Fitting a minibinder to a helical face with charged edges

The target, a putative transcriptional regulator, poses a mixed chemical problem. The site combines helices bearing threonines and nonpolar side chains with acidic and basic patches around them. A binder has to cover the nonpolar surface while finding partners for any polar groups it buries.

Target sequence: MRRLGDLEAEIMDRLWTWDRPATVREIVDDLNRTRPLAYTTVMTVADILHRKGLLRREKSGRAWSYRPACSREAYSAALMRDVLGESPNPTGALAHLVEQLTPEELAALRTAIDSVDTTDRDPRRPGADPR

Starting binder: SPESEERLVRRAIEEARRDRSRLRVVDGIITIEARDPETGRPVTLVFYPDDDDGFVKVAVIYTDDEDPDEPEPEYVLMPLEEYRALLQ

Predicted structure:
């Protein structure tokens, strides 16, 4: 599966927003503010996210403490790359996407493209800072 | 023991077929609440959604541990064919 399930997405969103390591207890306590979830369910989904390479973890005392393995933006970029890689006409898909962008988004995209063309000839370099 | 945990898992699946209130599904993850028949201890069984070379991974989690934030699961690998047969 290329996209996250509902609970997986809720866990990743909190960890990306908190921008600090968190234990399963902390994640469960926050999630239970909106709906009941068992500790064992959240523990297992966090373990699955770790096995997928989306979370890293360290033992803090006796409990695992989790943090994202990549930024929210890096995850989003990986999803977009997968969608393009599966398209029979990726050029056409990109053209349609560009037509849907706001003027602000289009300006940001142009800046990102210019940064790749002028400063970095290595295709493995992560997305450039648009400044 | 490995044999007693396997029997616990099989029994729990059979009981969940007859009583769906013991079973929850979240993001394709099946969880069954059960009791260890040898000790009477409450246990949560968690069935991982992906197979592992023809096996289903099952976490056996005793929920009455002294430190509830640090459970140490036991794991059972159940042959996928056996798991499917029990679900029929």

The 88-residue binder lays its strands across target T40, T44 and I48, with one loop near target L7 and another near target Y39 and R62. All structures and binding effects here are computed, not measured, and may be mistaken. Mutations are always in the binder, and each design is compared with the working design, the best so far.

1. D27->Q + D69->S + E70->M. Binder D27 hydrogen-bonds to the backbone of target D6, L7 and E8, D69 pairs with target R25, and E70 bonds to the backbone of target R62 and A63. Carrying these mutations, the binder is predicted to bind far worse. No reliable placement emerges, perhaps because both loops lose polar anchors together.

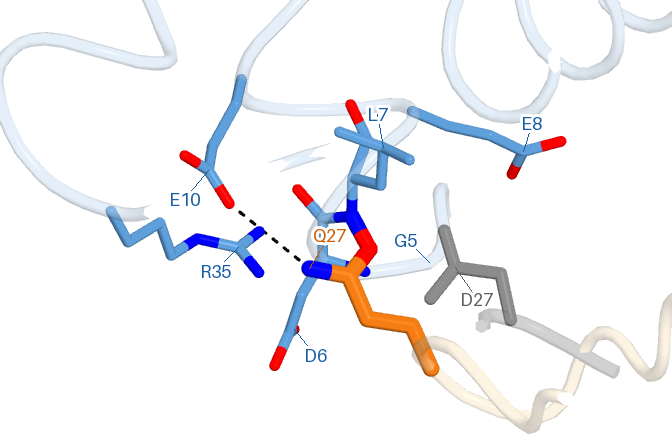
D27->Q near target D6, L7 and E8, with the old side chain gray, the new one orange and target residues blue. The close-ups each come from a single predicted structure, whose polar contacts are dashed; the discussion ignores those that don't recur across predictions.

2. D27->H + V46->M + Y48->F. Binder D27 holds the backbone around target L7, V46 touches target T44, and Y48 covers target T44 and I48 while bonding to D47. The short version: likely worse binding. The binder's position becomes uncertain. Losing the tyrosine hydroxyl may contribute, but no mutation is isolated.

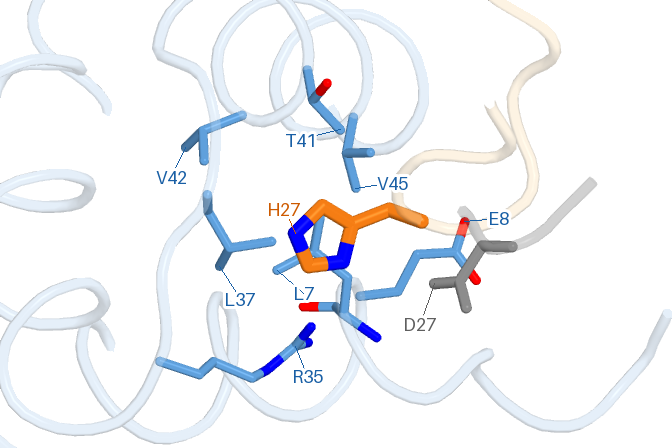
D27->H near target L7, E8 and R35.

3. R24->A. Binder R24, on the first strand, has no lasting target contact. The thing to know about this mutation is that it leaves the predicted interaction about the same. Alanine makes no contact either, so the arginine seems dispensable here. It is not kept.

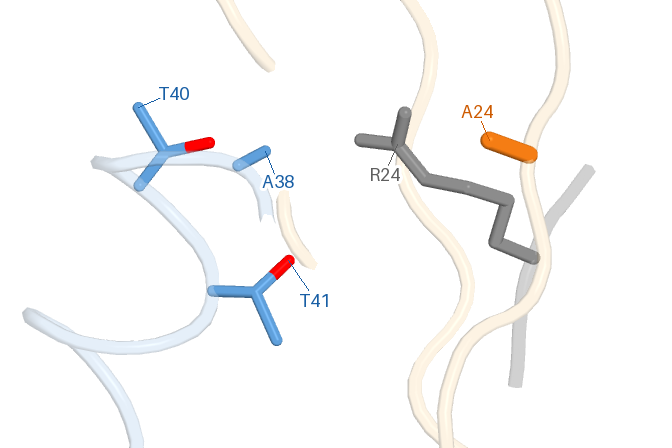
R24->A near target A38, T40 and T41.

4. I61->Q + D69->A + E70->R. Binder I61 rests on target T40 and M43, while D69 and E70 engage target R25 and R62 respectively. Relative to the working design, these mutations greatly weaken the predicted association. No dependable complex results. Possible causes include a lost nonpolar contact, a lost salt bridge and a positive charge brought near target R62.

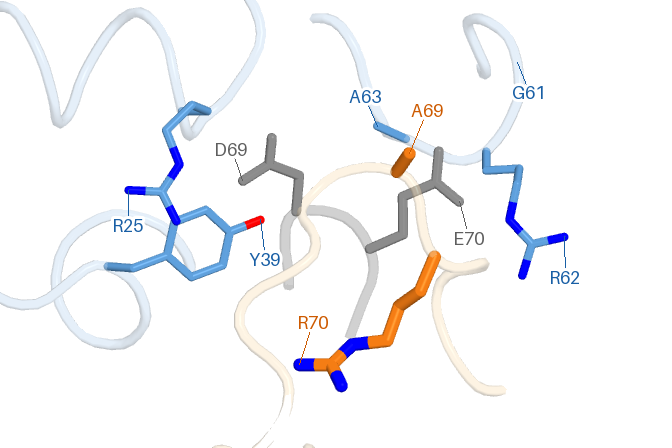
E70->R + D69->A near target R25, Y39 and R62.

5. E70->L. Binder E70 lies against target R62 and A63 and bonds to their backbone. Carrying E70->L, the binder is predicted to bind far better, and this becomes the working design. Leucine lies against target Y39 and bonds to it through the backbone, while binder D65 gains a salt bridge to target R62. The aromatic ring plausibly offers leucine a good surface, with the surrounding loop resettling.

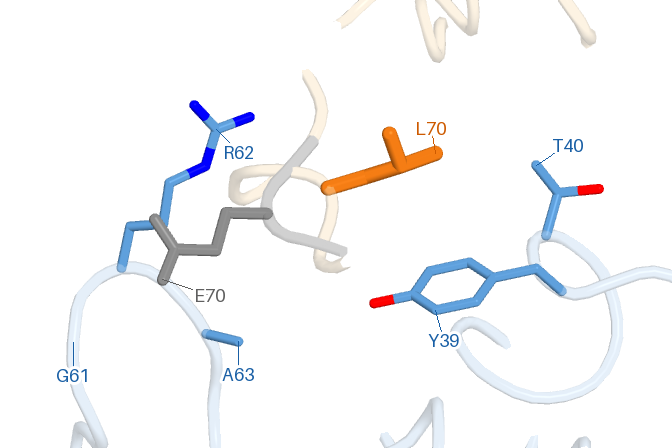
E70->L near target Y39, R62 and A63.

6. Y48->P + D69->V + P73->A. Binder Y48 contacts target T44, D47 and I48, D69 now meets target R62 and A63, and P73 touches target M43. The short version: likely much worse binding. The binder shifts, valine reaches target W64, and positions 48 and 73 lose contact. Proline lacks a backbone NH, so it may also disturb the strand.

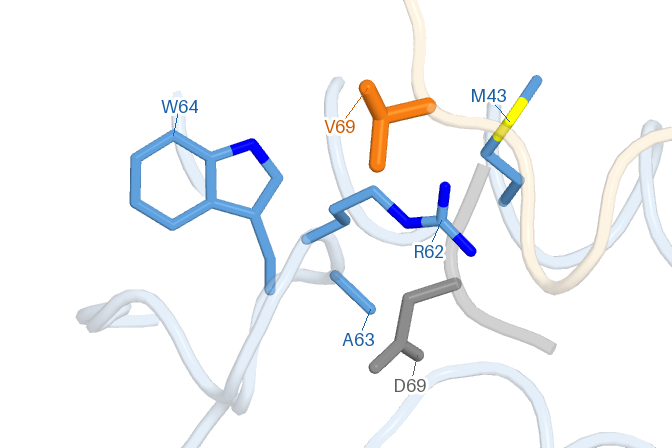
D69->V near target R62, A63 and W64.

7. V26->I + D65->Y + L70->Y. Binder V26 touches target T41, D65 pairs with target R62, and L70 leans on target Y39. The thing to know is that these mutations greatly weaken the modelled interaction. In a shifted pose, isoleucine still meets target T41, but neither tyrosine finds a steady partner. The lost loop contacts probably account for much of the cost.

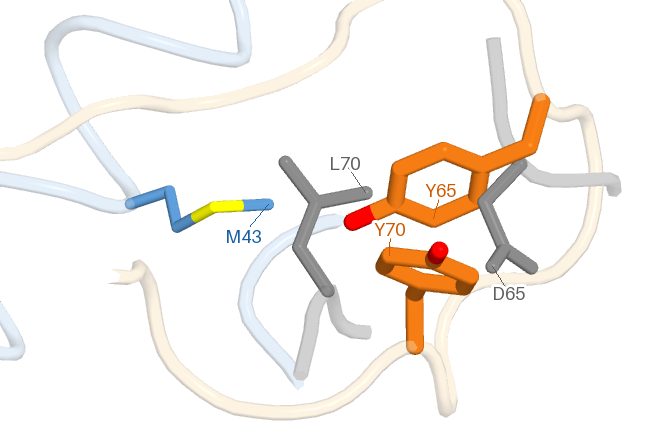
L70->Y + D65->Y shown with target M43.

8. I29->V + D69->A + P71->S. Binder I29 spans target T41 and V45, D69 meets target R62 and A63, and P71 grazes target M43 and R62. Relative to the working design, the predicted association is much weaker. The shorter valine reaches only target T41, alanine moves to target Y39, and serine skims target M43. Binder Y48 also leaves target T44 and D47, suggesting that trimming these side chains unsettles the wider fit.

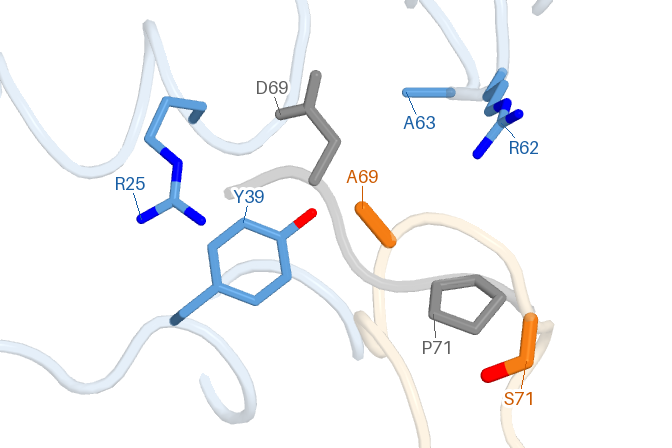
D69->A + P71->S near target Y39, R62 and A63.

9. T31->D. Binder T31, on the second strand, just brushes target T41. Carrying T31->D, the binder is expected to bind much like the working design, which stays. Aspartate hydrogen-bonds to target T41, but the binder shifts and loses contacts with target L7 and V45. Gains and losses may cancel.

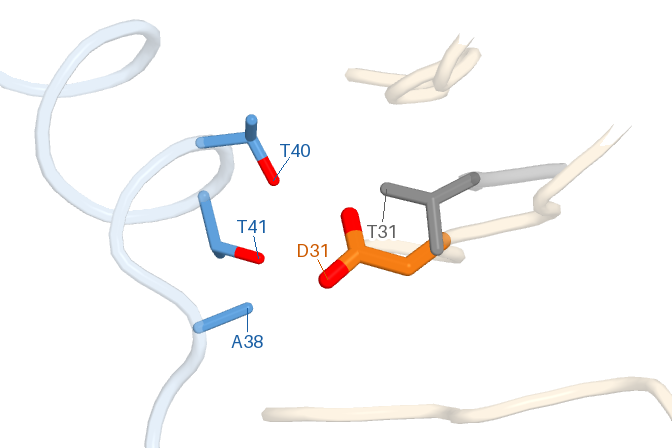
T31->D near target A38, T40 and T41.

10. I61->N. Binder I61, on the fourth strand, rests on target T40. The short version: likely worse binding. Asparagine touches target M43 and bonds to target T44 as the binder shifts. The new bond apparently does not repay the loss of nonpolar packing and the cost of stripping water from an amide.

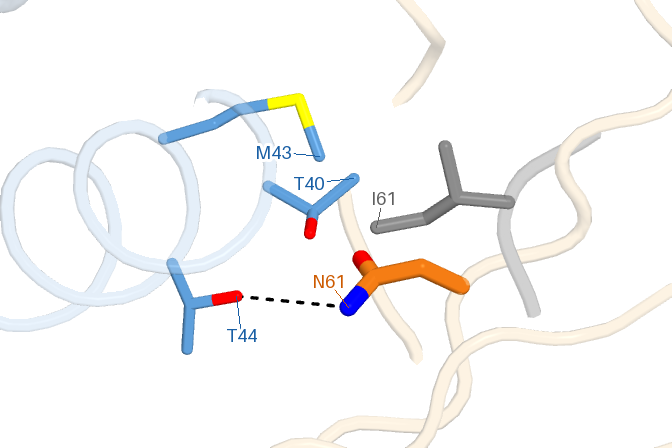
I61->N near target T40, M43 and T44.

11. D65->P + P68->I + D69->E. Binder D65 pairs with target R62, while P68 and D69 bond through their backbones to target R25 and R62 respectively. The thing to know is that these mutations leave the predicted interaction about the same, and they are not kept. Positions 65 and 68 disengage, and glutamate lies along target R62. New strand contacts with target T44 and V45 may compensate in the shifted pose.

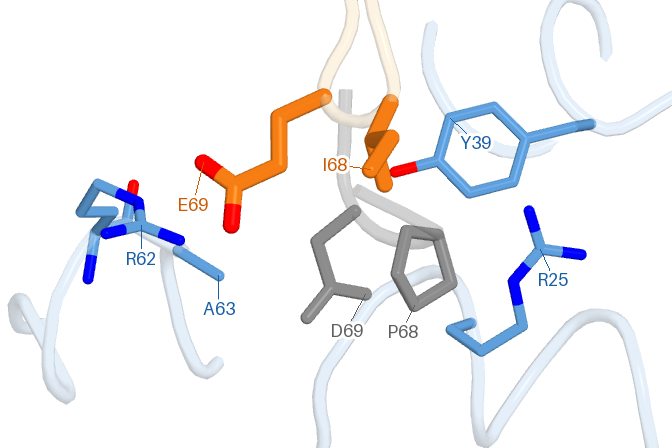
D69->E + P68->I near target R25, Y39 and R62.

12. L70->D. Binder L70 sits against target Y39. Relative to the working design, this mutation sharply weakens the computed association. Aspartate pairs with target K59, touches R62 and bonds to W64, while binder D65 loses its salt bridge. In this version of the loop, those polar contacts seem a poor exchange for leucine's packing.

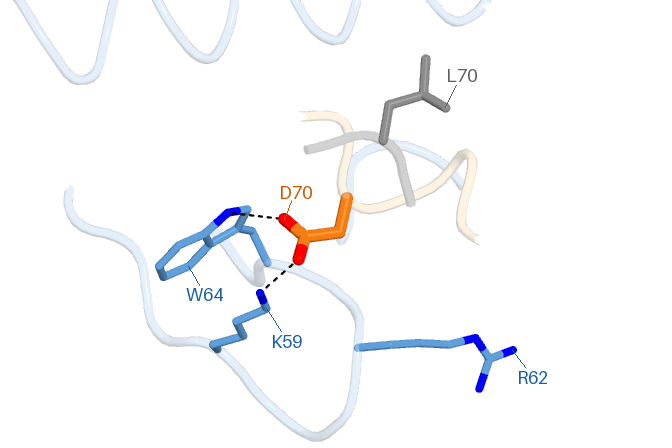
L70->D near target K59, R62 and W64.

13. D27->F + T63->H + L70->W. Binder D27 pairs with target R35 near the acidic D6 and E10, T63 grazes target T40, and L70 covers target Y39. Carrying these mutations, the binder is predicted to bind far worse. Phenylalanine spreads from target L7 to L37, but histidine finds no partner and tryptophan only skims target R62. The added surface may not make up for the lost salt bridge and leucine contact.

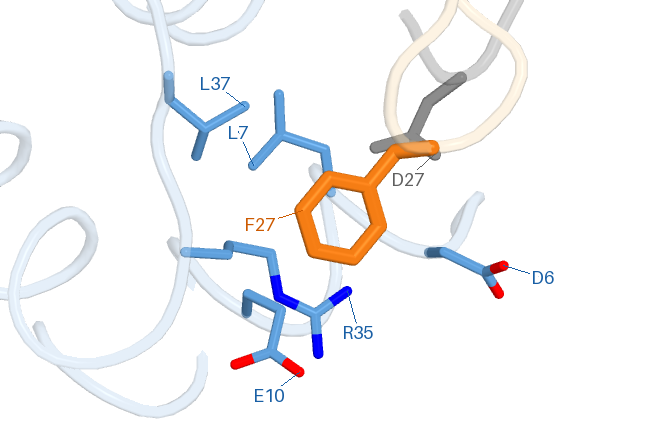
D27->F near target D6, L7, E10, R35 and L37.

14. Y48->R + I61->M + E72->L. Binder Y48 contacts target T44, D47 and I48, I61 touches target T40, and E72 bonds to target W64. The short version: likely much worse binding. The binder has no trustworthy placement. Arginine might be repelled by target R51, though any of the mutations could be responsible.

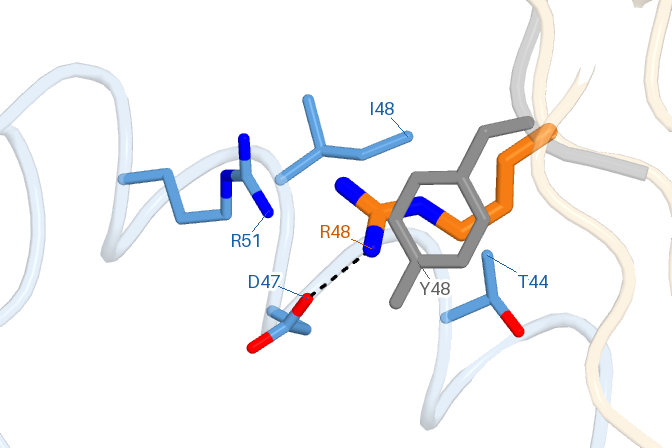
Y48->R near target D47, I48 and R51.

15. I29->N + P71->L + Y75->F. Binder I29 covers target T41 and V45, while P71 lightly meets target M43 and R62, and Y75 grazes target D47. The thing to know is that this set greatly weakens the predicted interaction. The docking is too uncertain to read, but a polar amide would plausibly suit target V45 poorly.

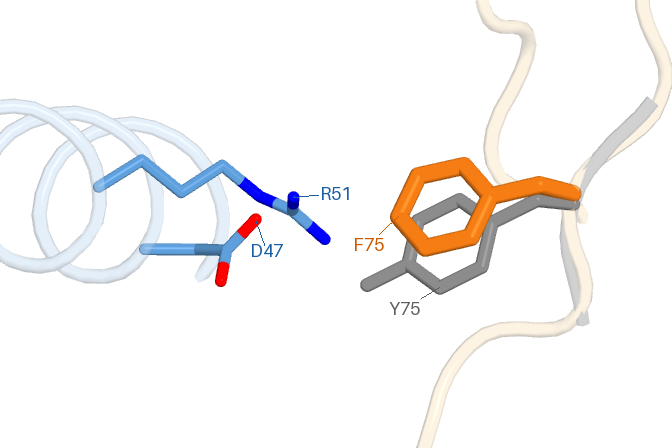
Y75->F near target D47 and R51.

16. Y75->I. Binder Y75, on the fifth strand, makes only light contact with target D47. Relative to the working design, the modelled association is far weaker. Isoleucine skims target D47 and R51, and contacts with target T44, V45 and R62 disappear elsewhere. The local contacts do not explain so large a loss; tyrosine may help position the sheet.

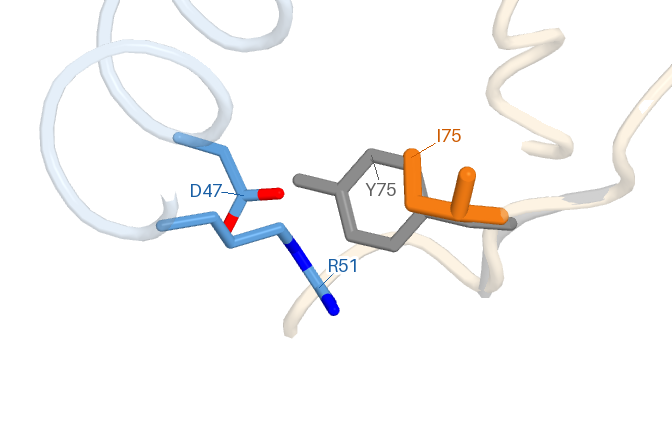
Y75->I near target D47 and R51.

17. I29->R + T44->S + Y75->R. Binder I29 lies on target T41 and V45, binder T44 touches target T40, and Y75 brushes target D47. Carrying these mutations, the binder is expected to bind far worse. No convincing arrangement appears. Burying arginine against target V45 could be costly, as could replacing Y75.

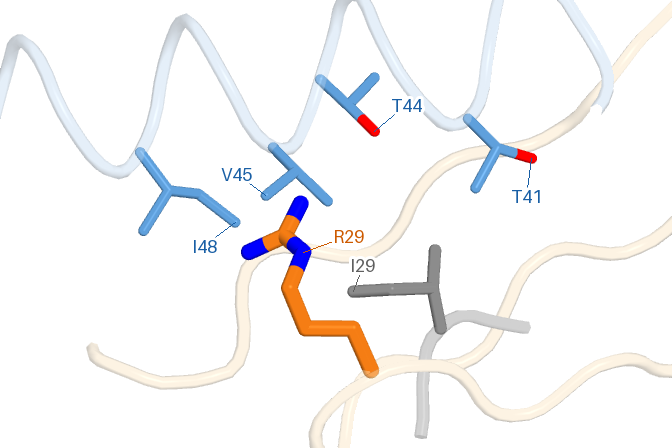
I29->R near target T41, T44, V45 and I48.

18. T44->A + D69->E + L70->D. Binder T44 touches target T40, D69 meets target R62 and A63, and L70 leans on target Y39. The short version: likely better binding, and this becomes the working design. The binder shifts, with alanine still on target T40 and glutamate pairing with target K59. Aspartate bonds to target Y39 and the backbone of R62 and W64. Since L70->D alone fares badly in design 12, its companions probably let the loop sit differently.

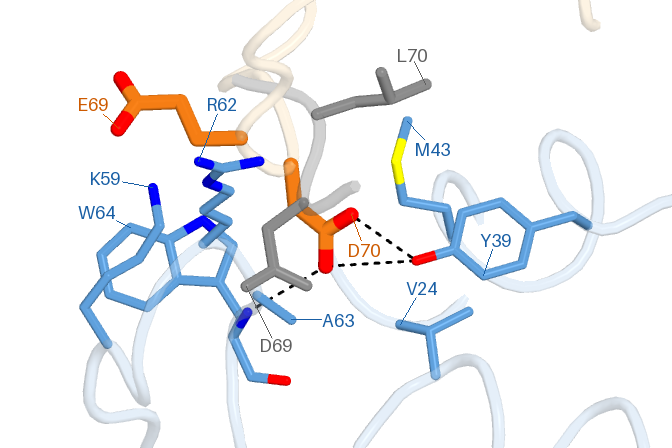
L70->D + D69->E near target Y39, K59, R62 and W64.

19. T31->D + P71->Q + R84->D. Binder T31 now bonds to target T41, P71 rests on target M43, and R84, on a helix, has no steady contact. The thing to know is that these mutations strengthen the predicted interaction, so they are kept. D31 bonds to target T40 and to both side chain and backbone of T41, Q71 grazes target M43, and D84 stays clear. The new bonds may help, but T31->D alone is neutral in design 9, so the credit remains shared.

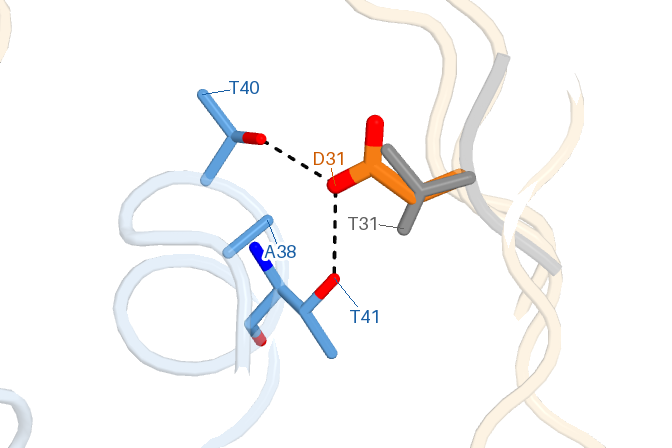
T31->D near target A38, T40 and T41.

Design 19 is the best overall, with a confidently modelled interface and far better predicted binding than the start. Its net mutations are T31->D + T44->A + D69->E + E70->D + P71->Q + R84->D.

Final binder: SPESEERLVRRAIEEARRDRSRLRVVDGIIDIEARDPETGRPVALVFYPDDDDGFVKVAVIYTDDEDPEDQEPEYVLMPLEEYDALLQ

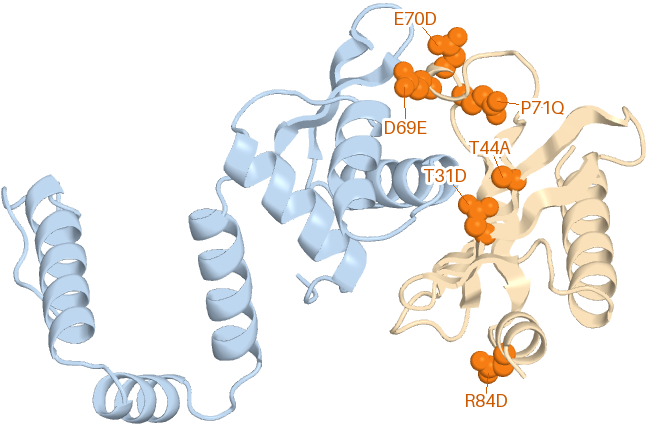
The final complex, with the target pale blue, the binder pale orange and side chains that differ from the start as orange spheres.

The predictions favor a largely nonpolar center. Binder A44, V46, A59 and I61 cover target T40, M43 and T44, and a polar amide at 61 is unfavorable. At the edge, they favor tyrosines: binder Y48 touches target I48 and bonds to E8 and K52, while Y75 bonds to target D47 and lies against I48 and R51. The case for Y75 is firmer, because Y48 changes only alongside other residues. The same caution applies to keeping I29 and D27, the latter paired with target R35.

Toward the target's basic patch, the predictions favor an acidic loop, with binder D70 pairing with target R62 and E72 with target R57. Position 70 depends on its setting, suiting leucine in the earlier loop and aspartate only with accompanying mutations. Binder D31 offers hydrogen-bond acceptors to target T40 and T41. The computed results argue against large aromatics at 70 and proline or arginine in the contacting strands, though these appear only in combinations, and against trading nonpolar packing for a polar contact without checking how the whole binder resettles.